A binder for this site on tRNA (guanine-N(7)-)-methyltransferase from Marinobacter nauticus faces a mixed surface: it has to cover nonpolar side chains on the strands while accommodating charged groups and exposed backbone nearby.

Target sequence: MTDQNETQDTNPVTTRRGVRSFVLRQGRMTEGQKKAFDRNWAKYGLSRDNGMIDPREVFGRDNMLNLEIGFGMGKSLADMAEAAPEQDFIGVEVHLPGVGALLKEVESRGLENVRVYSIDANDVIDLCLPDACLDRVMVFFPDPWHKKKHHKRRLIQPEFVQRIRHKLRVGGILHLATDWENYAEHMLEVMSASEGFANTQEQGGYSPKPDDRPITKFEKRGESLGHGVWDLLFYRTN

Starting minibinder, 65 residues: MSEEERERRAERGARRLHRLIQEYVEEVFAGRTGLSSADWARERHGISDEEIEELFRLLPRHLAR

Structure prediction before any mutation:
């Protein structure tokens, strides 16, 4: 059964099809996102097949290195990278429209300080990044799995946080954000109990929203209680 | 040195590190620095690597939450 060209066009769900076929069908990339992906993956894309990278070689410099896990459509990551050209950014996202959207943005803005993994974040953390290579890890709005029976699916767990710890430099920052209060409470509990992390807030608890970019006075001053969004900022101590 | 003196030194060290961390966080998030925390501390505040290590060593008992 090796002749699959013409006779197998009508069998789209078989497992013998490559991952590319299922990823393209699964993703609802616009035509622009597809073109941006095809043009830009060689320049900006990182593959698990590259093995453990050396970020200094990847970026051509040894500057502050940021990782965003689950960057979604990539606007926040592109904005941060544009505002901070002396910092380097790695994004991780499995959702192909998000990867395509980010690649379109980095191309159109001419950004050179961004690289992208389009694979599971656990593989990036465990197989692709050297220990103590990151200065900041950002996990914004991870899936809350709000039903109690699904809480084991939450990304932020003690074991995952310890794997992040080993990839951060001492003094490096883990920044979490969520719009689900129950998940924010879980994140605070996990982080407060995590060896090798300390809260940036001297009294503990949630952080004011950090200013990664100039923010309006309304956003900064109007959000003192964090209605609808909770930020946590912890740093690696040892 | 007495236990009380050791505790006061740790408290002073923890507060100093906390202020440094807060300043660093603000600069990073505003995009005003591309330095790691250690390089930033050395260049902006003249703090040696040994001083930074000591500050981090003192910190966990006062700020872990």
């Amino acid at each position: 059964m090796t002749d699959q060209n013409e006779t197998q066009d009508t069998n789209p769900v078989t497992t013998r099809r490559g991952v590319r076929s299922f990823v393209l069908r699964q993703g609802r990339m616009t035509e622009g996102q597809k073109k941006a992906f095809d043009r830009n993956w060689a320049k900006y894309g990182l593959s698990r097949d590259n093995g453990m990278i050396d970020p200094r070689e990847v970026f051509g410099r040894d500057n502050m290195l940021n990782l965003e896990i689950g960057f979604g459509m990539g606007k926040s990551l592109a904005d941060m990278a544009e505002a901070a050209p002396e910092q380097d950014f790695i994004g991780v996202e499995v959702h192909l429209p998000g990867v395509g959207a980010l690649l379109k943005e980095v191309e159109s803005r001419g950004l050179e300080n961004v690289r992208v993994y389009s694979i599971d974040a656990n593989d990036v953390i465990d197989l692709c990044l050297p220990d103590a290579c990151l200065d900041r890890v950002m996990v914004f709005f991870p899936d809350p799995w709000h039903k109690k029976k699904h809480h084991k699916r939450r990304l932020i767990q003690p074991e995952f946080v310890q794997r992040i710890r080993h990839k951060l430099r001492v003094g490096g920052i883990l920044h979490l954000a969520t719009d689900w209060e129950n998940y924010a409470e879980h994140m605070l509990e996990v982080m407060s109990a995590s060896e090798g992390f300390a809260n940036t807030q001297e009294q503990g608890g949630y952080s004011p929203k950090p200013d990664d970019r100039p923010i309006t006075k309304f956003e900064k001053r109007g959000e003192s209680l964090g209605h609808g969004v909770w930020d946590l900022l912890f740093y690696r101590t040892n | 040195m007495s236990e009380e003196e050791r505790e006061r030194r740790a408290e002073r060290g923890a507060r100093r590190l906390h202020r440094l961390i807060q300043e660093y966080v603000e600069e990073v998030f505003a995009g005003r620095t591309g330095l790691s925390s250690a390089d930033w501390a050395r260049e902006r505040h003249g703090i040696s690597d040994e001083e930074i290590e000591e500050l981090f060593r003192l910190l966990p008992r006062h700020l872990a939450r």

All structures and binding effects here come from computation, not measurement. Each variant is made from, and compared with, the best design so far. Substituted residues are the binder's, and the residues they touch are the target's.

The first variant changes histidine 18 to asparagine, valine 28 to leucine and phenylalanine 29 to histidine, all in helix 1. His18 lies along Thr200, Gln201 and Glu202, Val28 touches Met64 and Gln87, and Phe29 sits among Arg136, Pro210, Asp212 and Leu233. Computed binding goes down. No reliable binding geometry emerges, perhaps because the smaller, more polar histidine replaces the phenyl ring poorly.

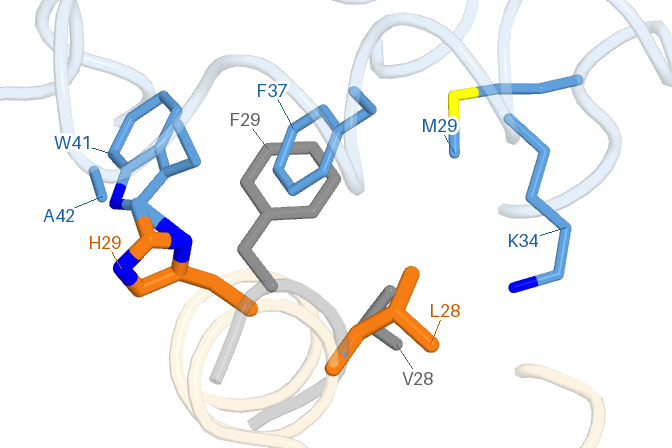
Phenylalanine 29 to histidine and valine 28 to leucine, old side chains in gray overlaid on new in orange, with target Phe37 and Trp41 in blue. Throughout, dashed lines are the polar contacts of just the one model drawn; the text counts only contacts that most of the models share.

Also in helix 1, a variant takes leucine 17 to valine and glutamine 22 to leucine. Leu17 has no regular partner, while Gln22 hydrogen-bonds to the Thr200 backbone. The pair is computed to be probably unfavorable. The binder's placement is uncertain, but a leucine side chain cannot supply that hydrogen bond.

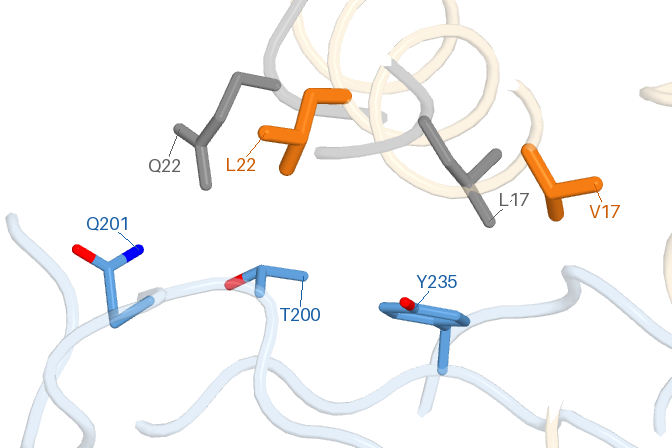
Glutamine 22 to leucine and leucine 17 to valine, with target Thr200, Gln201 and Tyr235.

Next come valine 28 to aspartate and phenylalanine 29 to histidine, replacing side chains that rest against Met64 and the Pro210 and Leu233 patch. This is expected to be a weaker binder. It docks unconvincingly, plausibly because polar groups replace nonpolar ones.

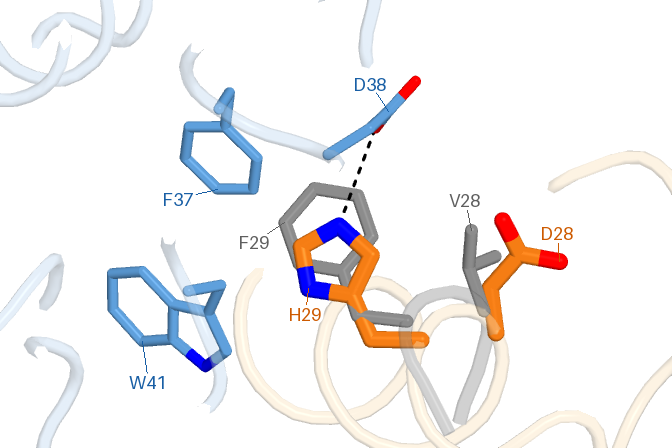
Phenylalanine 29 to histidine and valine 28 to aspartate, overlaid near target Phe37, Asp38 and Trp41.

Another variant combines phenylalanine 29 to histidine, glycine 34 to aspartate and leucine 63 to valine. Gly34, in a loop, shares a backbone hydrogen bond with Met64, and Leu63, in helix 3, grazes Ala198 and Asn199. Computed binding falls, and the new contacts cannot be trusted. His29 is the common suspect, though it is never tested alone.

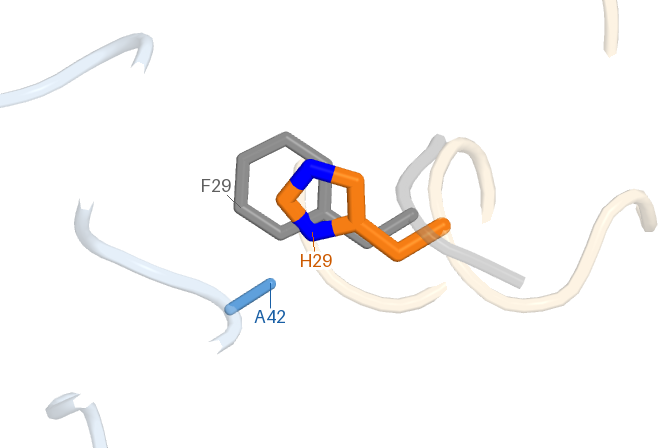
Phenylalanine 29 to histidine, overlaid near target Ala42.

Alanine 30 to aspartate is paired with arginine 65 to leucine. Ala30, in helix 1, brushes Asp211, and the terminal Arg65 hydrogen-bonds to the Glu202 backbone. The combination is computed to be unfavorable. With no dependable structure, repulsion from target Asp211 and Asp212 is only a possible cause.

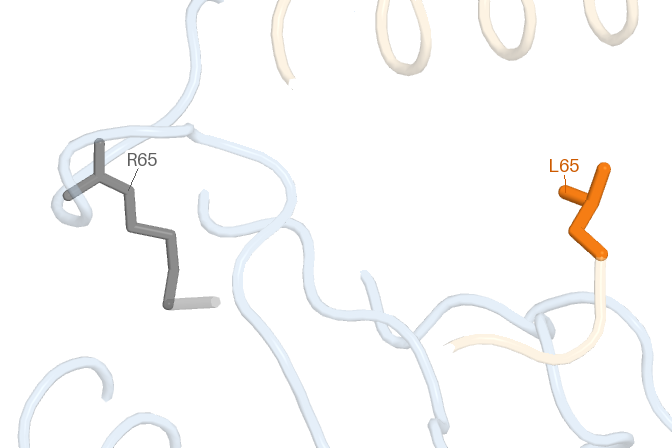
Arginine 65 to leucine, overlaid, with no target residue close enough to draw.

Still from the starting design, valine 25 to leucine joins arginine 65 to serine. Val25, in helix 1, touches Ile173, and Arg65 has its bond to Glu202. Computed binding goes up sharply, and both substitutions carry forward. Leu25 reaches Thr200 as well as Ile173, Ser65 only skims Ser192 and Ser194, and binder Phe29 loses contact with target Arg136. The larger aliphatic side chain may fill the space over the strand better, but its share is not isolated.

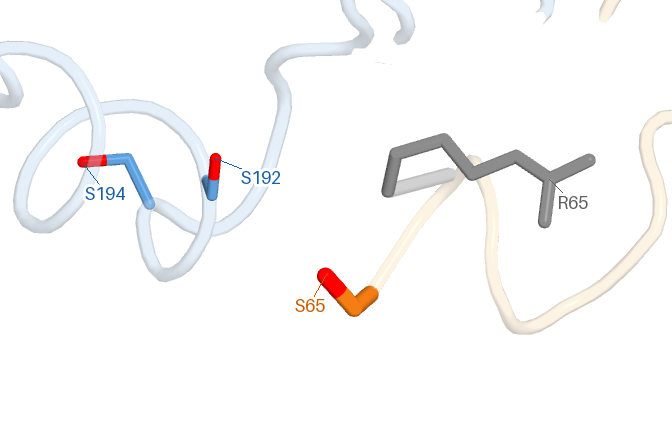
Arginine 65 to serine, overlaid near target Ser192 and Ser194.

The next variant changes histidine 18 to arginine and phenylalanine 29 to tyrosine. His18 now touches Glu202, and Phe29 meets Pro210, Asp212 and Leu233. A weaker binder is expected. Yet Arg18 forms a salt bridge with Glu202, Tyr29 adds Arg136 and a hydrogen bond to His175, and binder Ser36 engages target Arg169. These gains do not explain the result.

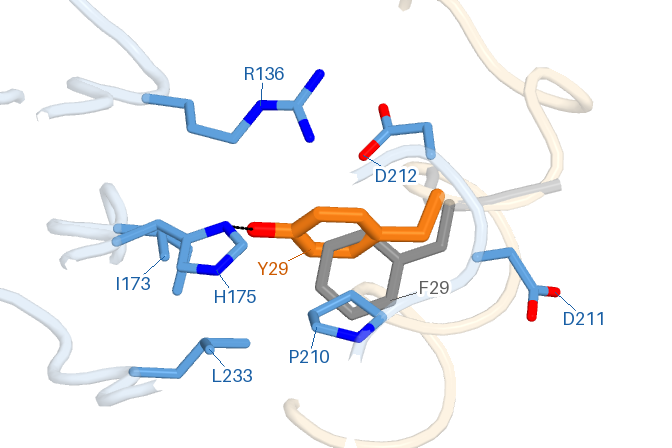
Phenylalanine 29 to tyrosine, with target Arg136, His175, Pro210, Asp212 and Leu233.

Tyrosine 24 to leucine, leucine 25 to valine and glycine 34 to methionine follow together. Tyr24, in helix 1, grazes Met64, Leu25 covers Ile173 and Thr200, and Gly34 bonds to the Met64 backbone. Computed binding drops steeply. No well-defined complex results; shrinking position 25 and restricting a flexible loop glycine may both contribute.

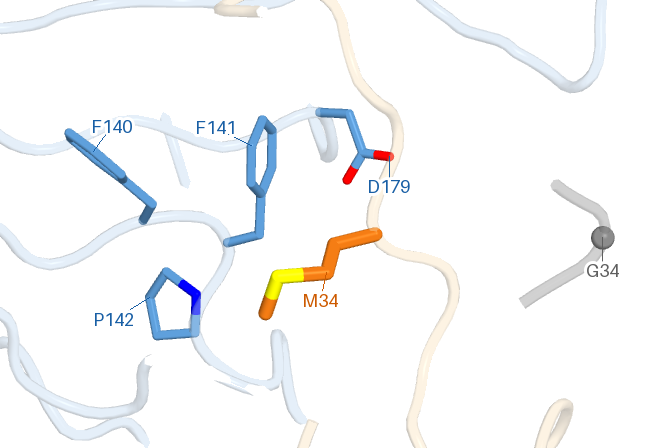
Glycine 34 to methionine, overlaid near target Phe140, Phe141, Pro142 and Asp179.

A further variant takes isoleucine 21 to methionine, phenylalanine 29 to tyrosine and leucine 59 to glutamine. Ile21, in helix 1, touches Tyr235, Phe29 occupies the Pro210 patch, and Leu59, in helix 3, touches Thr237. The set is computed to be slightly favorable and is kept. Met21 stays against Tyr235, Gln59 just reaches it, and Tyr29 again hydrogen-bonds to His175. Binder Leu17 and Ser37 pick up target Tyr235 and Gly171, respectively. Tyrosine keeps the ring and adds a hydroxyl, which seems to suit this patch, but its mixed results suggest that the accompanying substitutions matter.

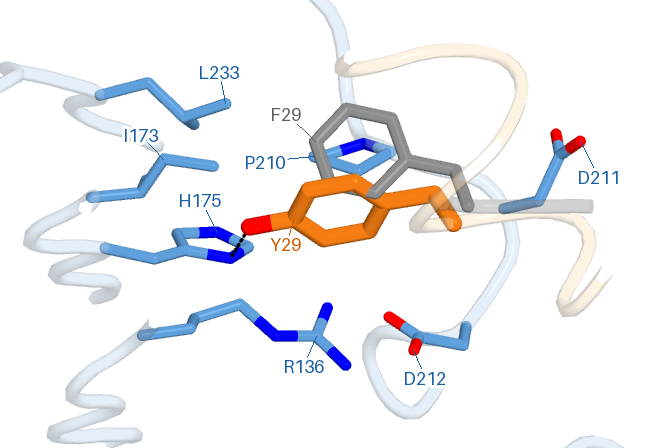
Phenylalanine 29 to tyrosine, among target Arg136, Ile173, His175, Pro210 and Leu233.

Leucine 63 to proline, tried alone, replaces a side chain lightly touching Phe197, Ala198 and Asn199. Computed binding is about the same, and leucine stays. Pro63 has no lasting contact, while binder His62 gains target Ser192 and Ala193. A proline so near the chain's end may have little helix to disrupt.

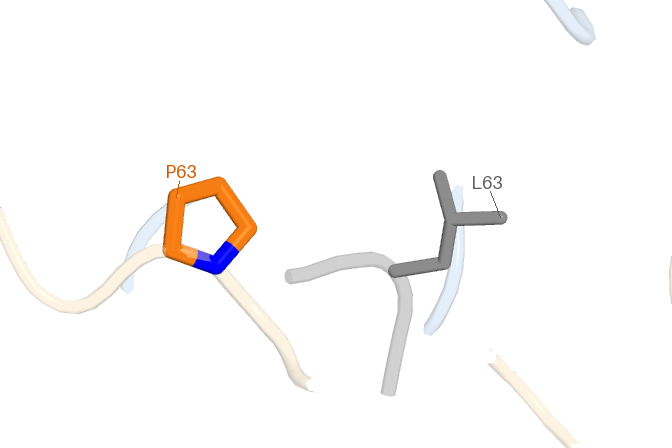
Leucine 63 to proline, overlaid, with no target residue within drawing range.

Histidine 18 to glutamine replaces a residue that hydrogen-bonds to the Thr200 backbone and leans on Glu202. The substitution is computed to be roughly neutral and is not kept. Gln18 bonds to the Asn199 backbone instead, with other contacts shifting elsewhere, so one polar interaction may simply stand in for another.

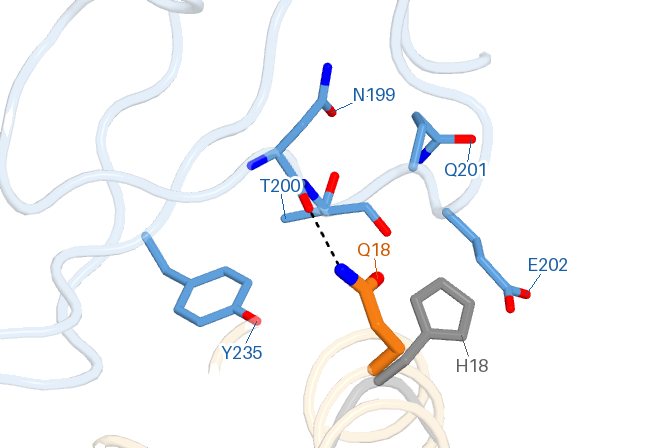
Histidine 18 to glutamine, with target Asn199, Thr200 and Glu202.

Histidine 18 to arginine returns, now with leucine 25 to isoleucine. His18 has those same partners, and Leu25 touches Ile173, Thr200 and Leu233. This is expected to be a stronger binder, and it becomes the best design so far. Arg18 lies against Thr200 and Glu202, Ile25 touches only Ile173, and binder Met21 gains target Gly171, while binder Phe56 loses target Tyr235. Since Arg18 also appears in an unfavorable variant, isoleucine's shape or the changed surroundings may make the difference.

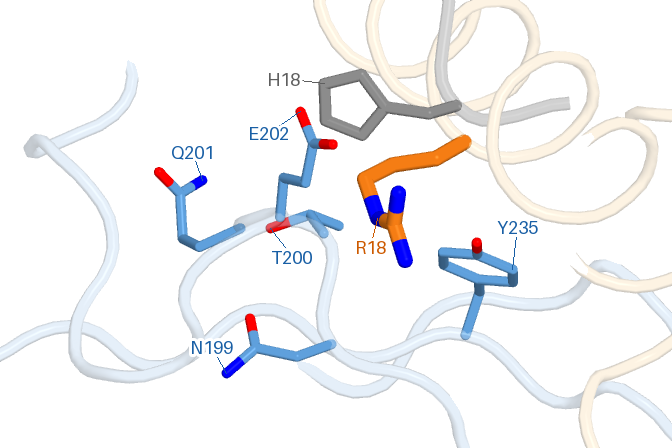
Histidine 18 to arginine, with target Asn199, Thr200 and Glu202.

Proline 60 to valine alters a helix 3 residue with no consistent target contact. Computed binding goes up, and valine is retained. Val60 meets Thr237 and Asn238, while target Tyr235 regains binder Phe56 and forms a hydrogen bond with binder Gln59. Valine restores a backbone NH, which may regularize the helix and help seat its neighbors.

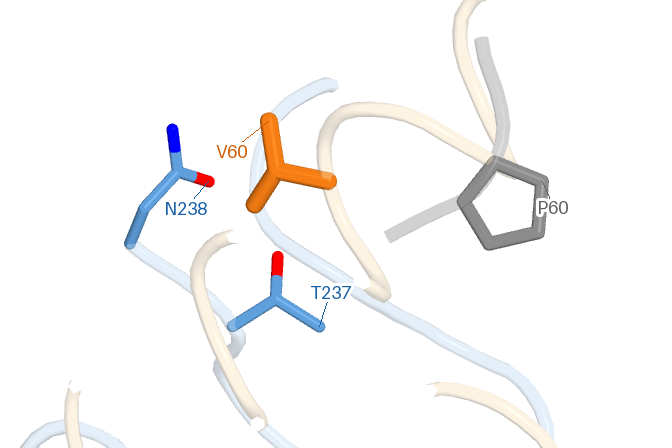
Proline 60 to valine, overlaid near target Thr237 and Asn238.

Methionine 21 to phenylalanine comes with glycine 34 to serine and serine 37 to leucine. Met21 touches Gly171 and Tyr235, Gly34 bonds to Met64, and Ser37, in helix 2, hydrogen-bonds to the Gly171 backbone. The variant is computed to be unfavorable. Phe21 adds Ile173 and Ser34 keeps the backbone bond, but Leu37 loses serine's hydrogen bond. Binder Arg18 and Gln22 also release target Thr200, and binder Tyr24 leaves target Ile173, suggesting that the added bulk displaces helix 1.

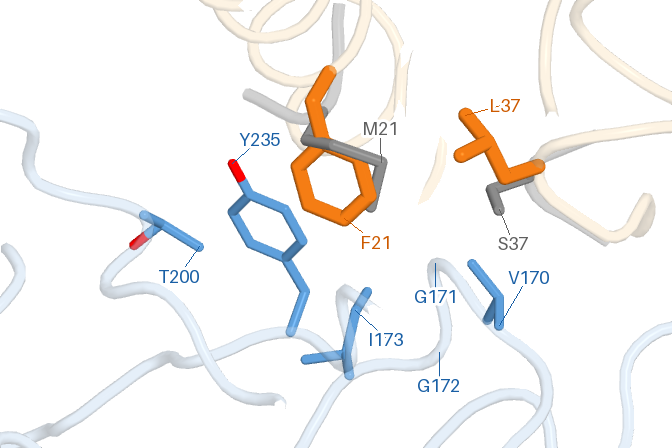
Methionine 21 to phenylalanine and serine 37 to leucine, with target Gly171, Ile173, Thr200 and Tyr235.

Arginine 44 to threonine, in helix 2, is paired with serine 65 to arginine. Neither old residue holds a target contact. Computed binding is essentially unchanged, and neither substitution is adopted. The new side chains also lack stable partners, which likely explains the indifference.

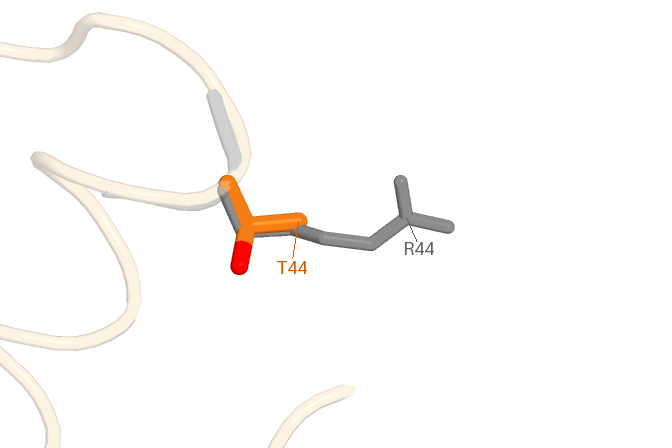
Arginine 44 to threonine, with no target residue near enough to show.

The best design overall is expected to be a far stronger binder than the start. It carries Arg18, Met21, Ile25, Tyr29, Gln59, Val60 and Ser65.

Final sequence: MSEEERERRAERGARRLRRLMQEYIEEVYAGRTGLSSADWARERHGISDEEIEELFRLQVRHLAS

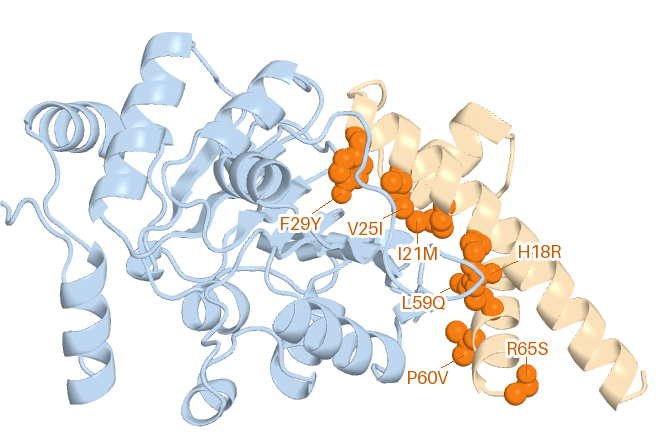
The final complex, target in pale blue and binder in pale orange, with side chains that differ from the start as orange spheres.

The predictions favor a helix 1 with moderately sized nonpolar side chains: Met21 against target Gly171 and Tyr235, isoleucine or leucine at 25 against target Ile173, and Val28 against target Met64. Position 29 suits phenylalanine or tyrosine, with tyrosine reaching target His175. In helix 3, Phe56, Gln59 and Val60 cover the region around target Tyr235 and Thr237, and valine in place of proline at 60 is the only predicted gain traced to a single substitution.

Around this core, the predictions favor polar side chains at binder positions 18, 22 and 37 that hydrogen-bond to the target backbone, and glycine at 34. Positions 44, 63 and 65 appear more tolerant. On the evidence of combined substitutions only, the changes to avoid are histidine at 29, aspartate at 28 or 30, replacing Gly34, and added bulk at 21 and 37 together.